The starting design is a 94-residue minibinder set against a peptidase inhibitor family I36 protein from Crossiella. Every structure and binding effect described here is computed rather than measured.

Starting design: MKFSIKEMKKIAKSLKKKGKISKVELPILEDFLNYLEKKGKELVTPEVKEKFGVEMKDGKVIFSAKSPEEAVEILNKFKMYVFKKNGQSSVLNQ

Target, possibly one domain of the protein: MTALIGSTLAGSALTGTAAAAPNSPCPHSGALCLWDQENYQGNPFNVRALDPAVGTCVDLFDHRWGEGRAKSGFNNGARTASLFTSRSCTGRPYPIDSGSGHPSIPIKSNSVYVY

Modelled complex:
């Protein structure tokens, strides 16, 4: 029978991706939380788009959060946020998926696209 | 050269297919173009035309650029201008 249900990409494979708990280090619903130290430590910079249907590009450099100041992040938003080394959300993205925390962000980000 | 919003979407898709913009950048540009299509009358001012070569003509948003690549560069610059001027983000401190 071809009903091999496991649908390979089944929930078992996704169990780890659903590990983002409600008691995350980011207390702001719908926001991306960034910290200037690894492991969600240090000073926070928390941001969300005012219009989540469109999202927005935030120039981190203008906010004194450029040049890779963001060392960790947790995305409490519903859609993937992406960090970029440019100031205009162009180039290769560093994604932080919805409900995910990245205890170490290795790029020198200068902008982030949030929803 | 002059490009409509529809043509700009096609250019963005072509550049993504050529590897000139990323798979994440494409939906960012498409979402902004949809927003611009709905809000063009408010967003496309005489100042924008002077700064970016983006204008309203016959109720439609038109981009003027030397090439498709330049048109996307203009689109990205205009996008940032709109996001910064309109305060499209909320910074939270808690």
């Amino acid at each position: 029978m071809t009903a091999l249900i496991g649908s390979t990409l089944a929930g078992s494979a996704l169990t780890g991706t659903a590990a983002a708990a409600p008691n995350s280090p980011c207390p702001h619903s719908g926001a991306l939380c960034l910290w200037d130290q690894e492991n969600y430590q240090g000073n926070p910079f928390n941001v969300r788009a005012l219009d989540p249907a469109v999202g927005t590009c935030v120039d981190l450099f203008d906010h004194r959060w450029g040049e890779g100041r963001a060392k960790s992040g947790f995305n409490n938003g519903a859609r993937t946020a992406s960090l970029f080394t440019s100031r205009s959300c162009t180039g290769r993205p560093y994604p932080i998926d919805s409900g995910s925390g990245h205890p170490s962000i290795p790029i020198k980000s200068n902008s982030v696209y949030v929803y | 050269m002059k490009f409509s919003i529809k043509e700009m979407k096609k250019i963005a898709k072509s550049l993504k297919k050529k590897g000139k913009i990323s798979k994440v950048e494409l939906p960012i540009l498409e979402d902004f173009l949809n927003y611009l299509e709905k809000k063009g009358k408010e967003l496309v001012t005489p100042e924008v035309k002077e700064k970016f070569g983006v204008e309203m003509k016959d109720g439609k948003v038109i981009f003027s650029a030397k090439s498709p690549e330049e048109a996307v560069e203009i689109l990205n610059k205009f996008k940032m201008y709109v996001f910064k001027k309109n305060g499209q983000s909320s910074v939270l401190n808690q």

The binder meets the target with two helices and a terminal strand. On helix 2, Val24, Glu25, Ile28 and Tyr35 rest against target Pro93, Thr90/Gly91, Tyr113 and Val54, respectively, and Asp31 forms a salt bridge with target Arg79. On helix 4, Met80 and Phe83 gather around target Cys57, while Lys84 pairs with target Asp59 and Asp62. The strand and tail join the target backbone to backbone, with binder Gln88, Ser90 and Leu92 hydrogen-bonded to target Leu50, Arg48 and Asn46. All swaps are in the binder.

## Mutant 1

What does Ser90Tyr do in the strand?

Prediction: It ranks far worse than the starting design. Tyrosine keeps serine's backbone bond to target Arg48 and its contact with target Leu50, and also leans against that arginine. These contacts do not explain the drop.

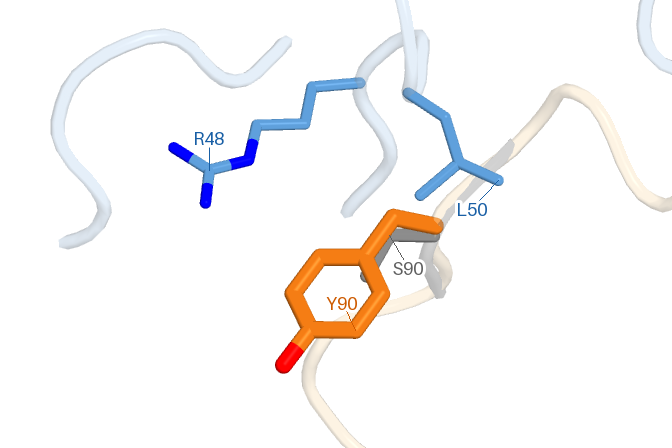
Ser90Tyr beside target Arg48 and Leu50, with the old side chain gray, the new one orange and target residues blue. Throughout, dashed lines are the polar contacts of just the one model drawn; only those that persist from model to model count as bonds in the text.

## Mutant 2

How does the tail respond to Leu92Pro?

Prediction: The mutant comes out behind the starting design. Leucine touches target His28 and hydrogen-bonds through its backbone to target Asn46, whereas proline only grazes target Asn46 and Val47. Proline has no backbone NH to donate, which probably undermines the pairing. Binder Lys84 also loses its salt bridge to target Asp59.

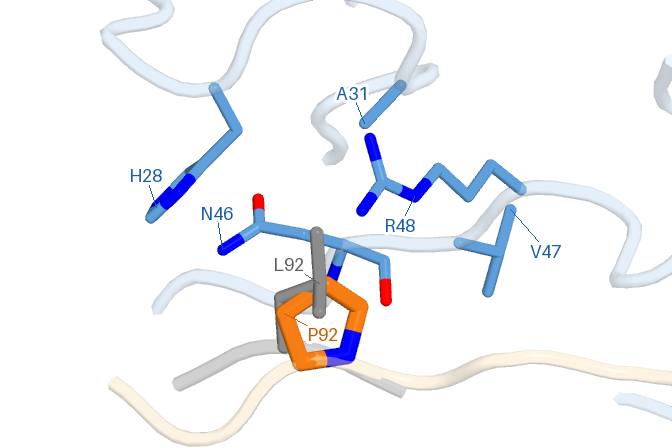
Leu92Pro near target His28, Asn46 and Val47.

## Mutant 3

What follows from Lys79Thr + Phe83Tyr in helix 4?

Prediction: A much weaker binder than the starting design is expected. Lys79 originally hydrogen-bonds to the backbone of target Ser88, and Phe83 lies against target Thr56, Cys57 and Tyr113. The mutant cannot be placed reliably, and neither swap can be blamed alone.

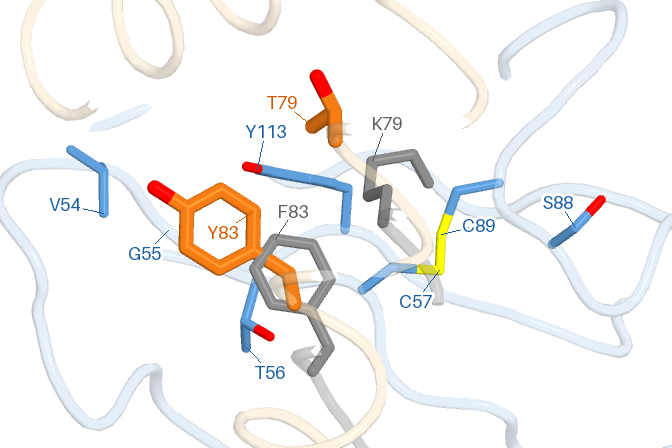
Lys79Thr + Phe83Tyr with target Thr56, Cys57, Ser88 and Tyr113.

## Mutant 4

How does the strand fare with Gln88Glu + Ser90Tyr?

Prediction: The pair scores below the starting design. Position 88 gives up its backbone bond to target Leu50 and finds no lasting partner. Tyr90 stays bonded to target Arg48 but leaves Leu50 for target Ala49, Thr56 and Val58. The ring's new contacts may not repay the lost pairing.

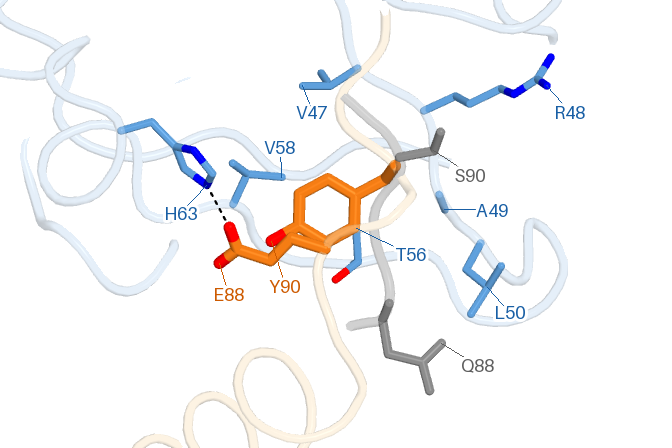
Gln88Glu + Ser90Tyr with target Arg48, Leu50, Thr56 and Val58.

## Mutant 5

What happens when Phe83Gln puts an amide in helix 4?

Prediction: It ranks worse than the starting design. Glutamine adds hydrogen bonds to target Thr56 and the Cys57 backbone but loses the ring's contact with target Tyr113. Binder Tyr35 also leaves target Val54, and binder Lys84 leaves target Asp59. These losses may outweigh the new bonds.

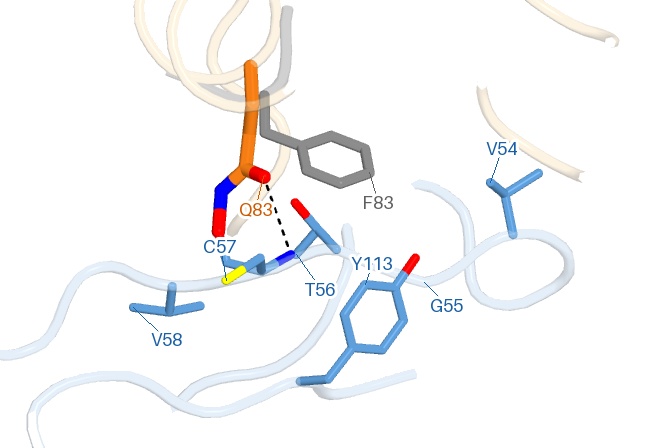
Phe83Gln beside target Thr56, Cys57 and Tyr113.

## Mutant 6

Where does Ile28Glu + Leu92Ala land?

Prediction: It comes out far behind the starting design. Ile28, in helix 2, had covered target Tyr113, and Leu92, in the tail, had met target His28 and Asn46. No dependable arrangement emerges for the mutant. Removing hydrophobic surface is a plausible cause, at either position or both.

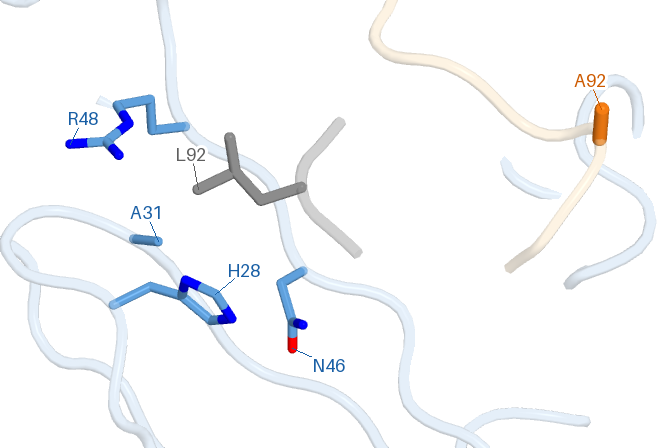
Leu92Ala, laid onto the earlier design's pose, near target His28 and Asn46.

## Mutant 7

What is the effect of Met80Ser + Gln94Lys?

Prediction: The pair is predicted to be very harmful to the starting design. Met80 sits against target Cys57 and Ser88, while the terminal Gln94 only brushes target His28, Pro44 and Asn46. The mutant's placement is uncertain. Losing methionine's flexible, nonpolar reach may matter, but that swap is not tested alone.

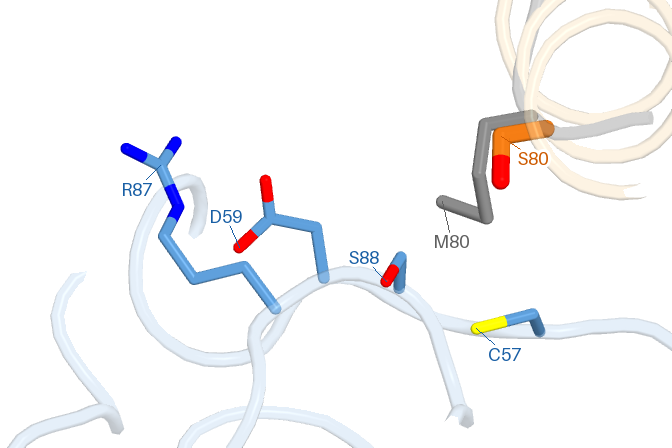
Met80Ser near target Cys57, Asp59 and Ser88.

## Mutant 8

How does Phe83His + Ser90Trp compare?

Prediction: It ranks better than the starting design, and both swaps are carried forward. His83 keeps a ring against target Thr56 and adds hydrogen bonds to that residue and the target Cys57 backbone, which phenylalanine's side chain cannot make. Trp90 retains serine's contacts and lays its indole against target Arg48. The gain comes despite binder Tyr35 leaving target Val54.

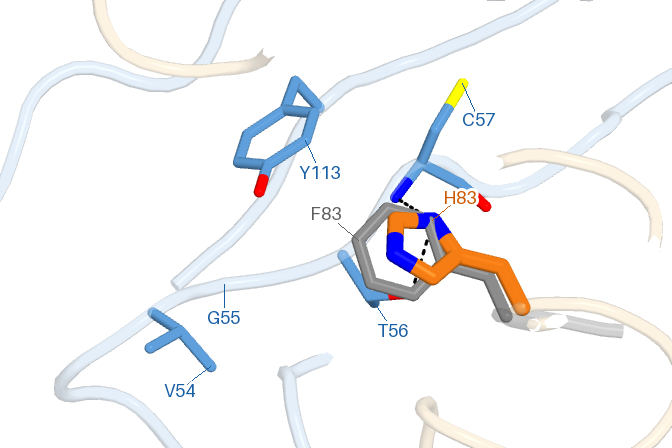
Phe83His beside target Thr56, Cys57 and Tyr113.

## Mutant 9

What if His83Phe is made while Trp90 stays?

Prediction: This scores far below the best design so far. The side chain can no longer hydrogen-bond to target Thr56 and Cys57, and the binder has no trustworthy placement. Histidine therefore matters in this background, and Ser90Trp alone does not reproduce the gain.

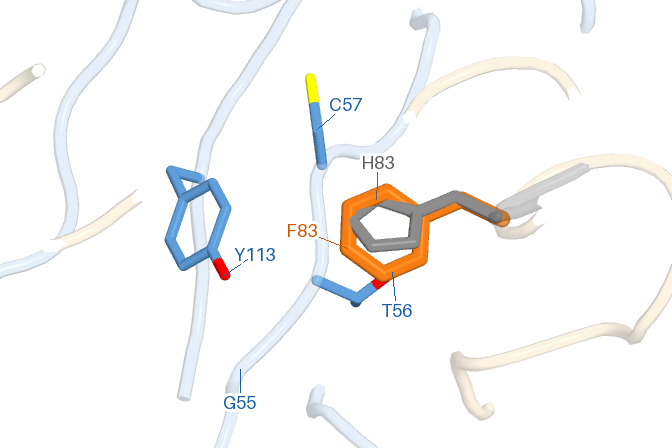
His83Phe with target Thr56, Cys57 and Tyr113.

## Mutant 10

What comes of Met80Tyr + Gln94Met?

Prediction: The mutant is expected to bind much more weakly than the best design so far. Met80 had fitted against target Cys57 and Ser88, while Gln94 had no regular partner. A rigid ring may suit that spot poorly, but the modelled complex is too uncertain to tell, and two residues change.

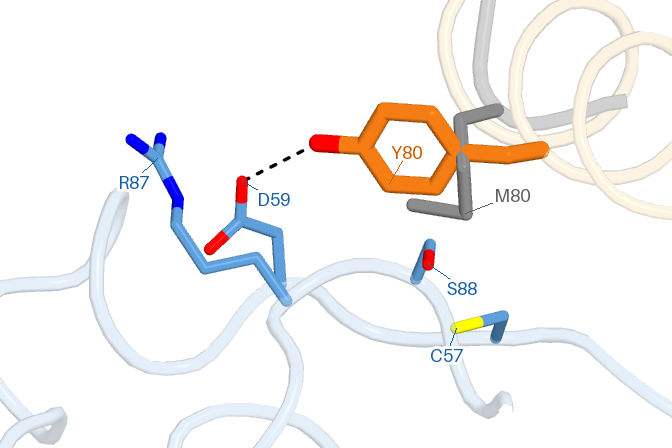
Met80Tyr near target Cys57, Asp59 and Ser88.

## Mutant 11

How does Ser22Tyr play out in the loop before helix 2?

Prediction: It falls far behind the best design so far. Serine only skims target Gly91 and Pro93, whereas tyrosine lies along target Gly91, Arg92 and Pro93. Binder Val24 gains target Phe84, but binder Glu25 loses its close fit against target Gly91. The ring may be displacing a useful neighbour.

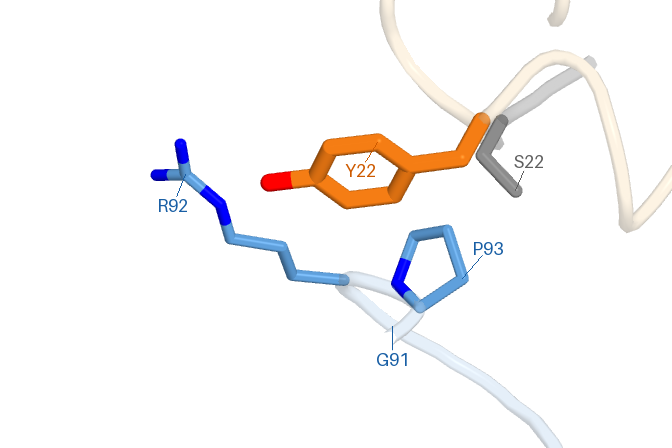
Ser22Tyr alongside target Gly91, Arg92 and Pro93.

## Mutant 12

What does one methyl group, from Gly87Ala, do to the strand?

Prediction: The swap is predicted to be helpful and joins the best design so far. Glycine lightly touches target Leu50, and alanine adds only glancing contacts with target Arg48, Thr56 and Val58.

The binder shifts, however. Its Ser22 now bonds to the target Gly91 backbone, Met80 reaches target Asp59, and His83 bonds to target Thr56 through its backbone instead of its side chain. Binder Glu25 and Asn76 lose packing against target Gly91 and Thr90, respectively. Alanine restricts the backbone more than glycine, which may favor this new seating.

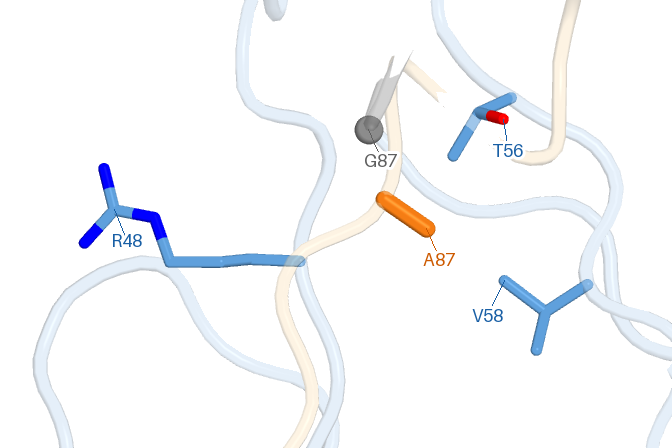
Gly87Ala near target Arg48, Thr56 and Val58, with the old binder laid onto the new pose.

## Mutant 13

Where does Asp31Ile + Gln88Glu rank?

Prediction: It scores above the best design so far, and both swaps stay. In helix 2, Ile31 gives target Val54 a hydrophobic partner where aspartate hardly reached it. Position 88, by now paired with the backbone of target Arg48, adds a salt bridge to that arginine while losing contact with target Leu50. Binder His83 also leaves target Tyr113. Both swaps suit their partners chemically, so neither takes sole credit.

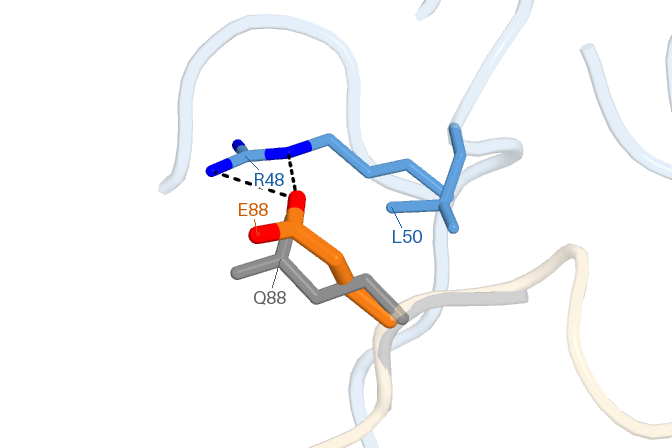
Gln88Glu beside target Arg48 and Leu50.

## Mutant 14

What does His83Asn change?

Prediction: It ranks far worse than the best design so far. Asparagine still touches target Thr56, but the hydrogen bonds to that residue and the target Cys57 backbone disappear. The smaller amide may hold this geometry less reliably than histidine's ring.

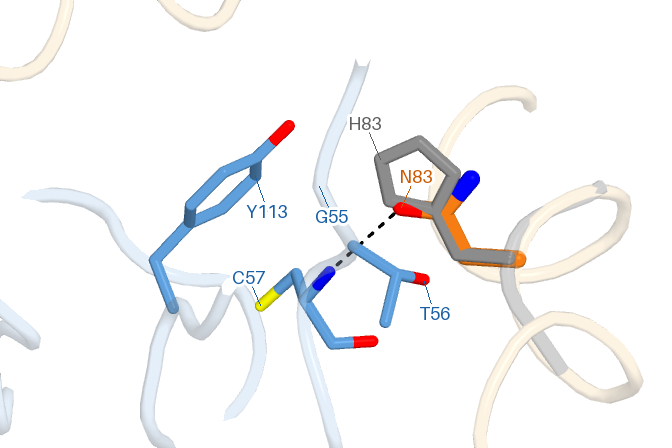
His83Asn beside target Thr56 and Cys57.

## Mutant 15

How does His83Asn + Trp90Tyr fare?

Prediction: A much weaker binder than the best design so far is expected. Asn83 meets target Thr56 and Cys57 without hydrogen bonds. Trp90 had settled among target His28, Ala31, Asn46 and Arg48, bonding to His28 and Asn46, while tyrosine merely grazes target Asn46, Val47 and His63. Binder Ser22, Asn86 and Glu88 lose hydrogen bonds too, suggesting wider loosening.

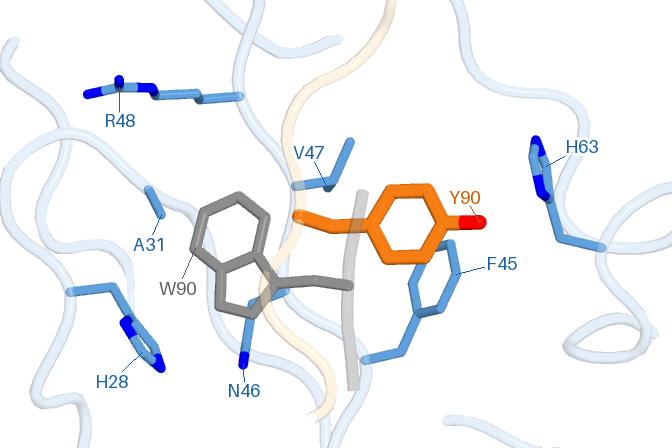
Trp90Tyr among target His28, Ala31, Asn46 and Arg48.

## Mutant 16

What about His83Asn + Lys85Asn?

Prediction: The pair comes out behind the best design so far. Here Asn83 does hydrogen-bond to target Thr56 and the Cys57 backbone, which may explain why the setback is milder than with His83Asn alone. Position 85 only brushes target Leu50 with either side chain, so its role is unclear.

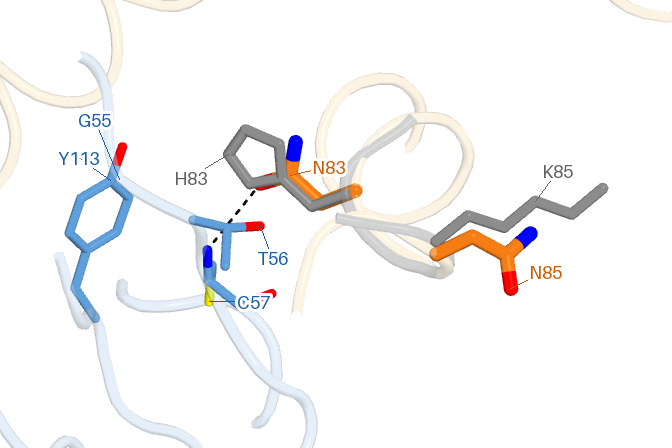
His83Asn + Lys85Asn with target Thr56, Cys57 and Tyr113.

## Mutant 17

What happens when Glu25Arg reverses a charge in helix 2?

Prediction: The mutant scores far below the best design so far. Glutamate had rested against target Thr90 and bonded to the target Gly91 backbone, and with arginine no convincing complex emerges. The site may need a hydrogen-bond acceptor, which arginine's side chain cannot supply.

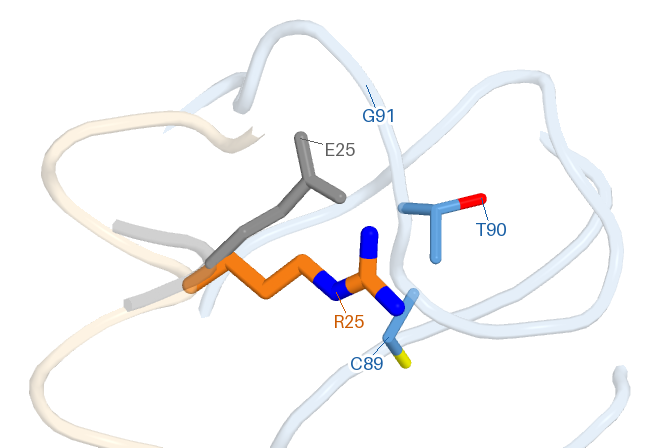
Glu25Arg near target Cys89, Thr90 and Gly91.

## Mutant 18

How does the strand respond to Ser89Thr + Trp90Tyr?

Prediction: This ranks worse than the best design so far. Position 89 lets go of target Phe45 and Val47, and Tyr90 keeps only target Arg48 among tryptophan's partners. Binder Leu92 regains target Asn46 and binder Asn76 regains target Thr90, but binder His83, Asn86 and Glu88 lose backbone hydrogen bonds. The strand appears to slip, through either swap or both.

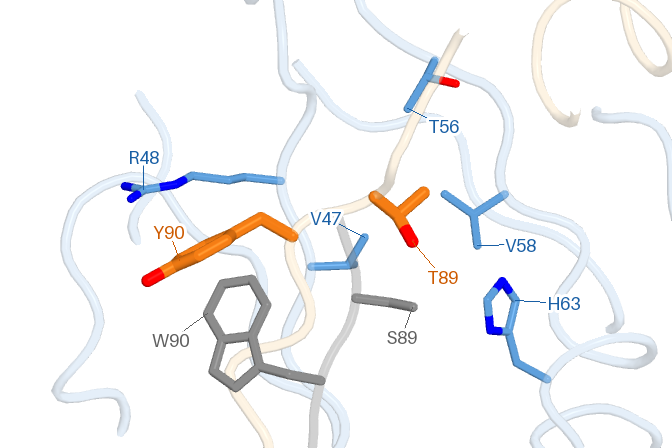
Ser89Thr + Trp90Tyr near target Val47 and Arg48, with the old binder laid onto the new pose.

## What this target wants

Mutant 13 is the overall best and ranks far better than the start, with a confidently predicted interface. It carries Asp31Ile + Phe83His + Gly87Ala + Gln88Glu + Ser90Trp.

Final design: MKFSIKEMKKIAKSLKKKGKISKVELPILEIFLNYLEKKGKELVTPEVKEKFGVEMKDGKVIFSAKSPEEAVEILNKFKMYVHKKNAESWVLNQ

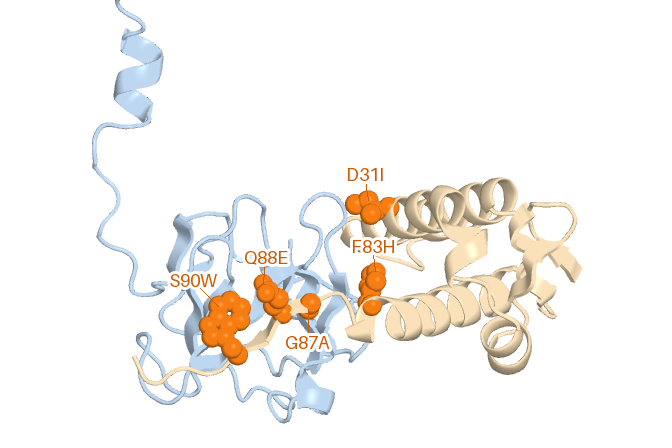
The whole final complex, with the target pale blue, the binder pale orange and side chains that differ from the start as orange spheres.

The predictions favor a strand whose Asn86, Glu88 and Trp90 pair with the backbone of target Leu50, Arg48 and Asn46, a register two residues from the original. Alanine is preferred to glycine at binder position 87, and Ser89 lies against target Phe45 and Val47. An acid at 88 and tryptophan at 90 suit target Arg48 and His28 in this pose, though each arrives alongside another swap.

In helix 4, the clearest preference is histidine at 83, a polar ring against target Thr56 and Cys57. It is flanked by flexible, nonpolar Met80 and by Lys84, which pairs with target Asp62. In and near helix 2, the favored design has a small residue at 22, an acceptor at 25 for target Gly91, and hydrophobic side chains at 24, 28 and 31 for target Pro93, Tyr113 and Val54.

The predictions argue against proline at binder position 92, arginine at 25, tyrosine at 22 and amides at 83, and every mutant with tyrosine at 90 falls behind. Extra contact alone is a poor guide, so judge each swap also by what happens to the strand pairing and to its neighbours.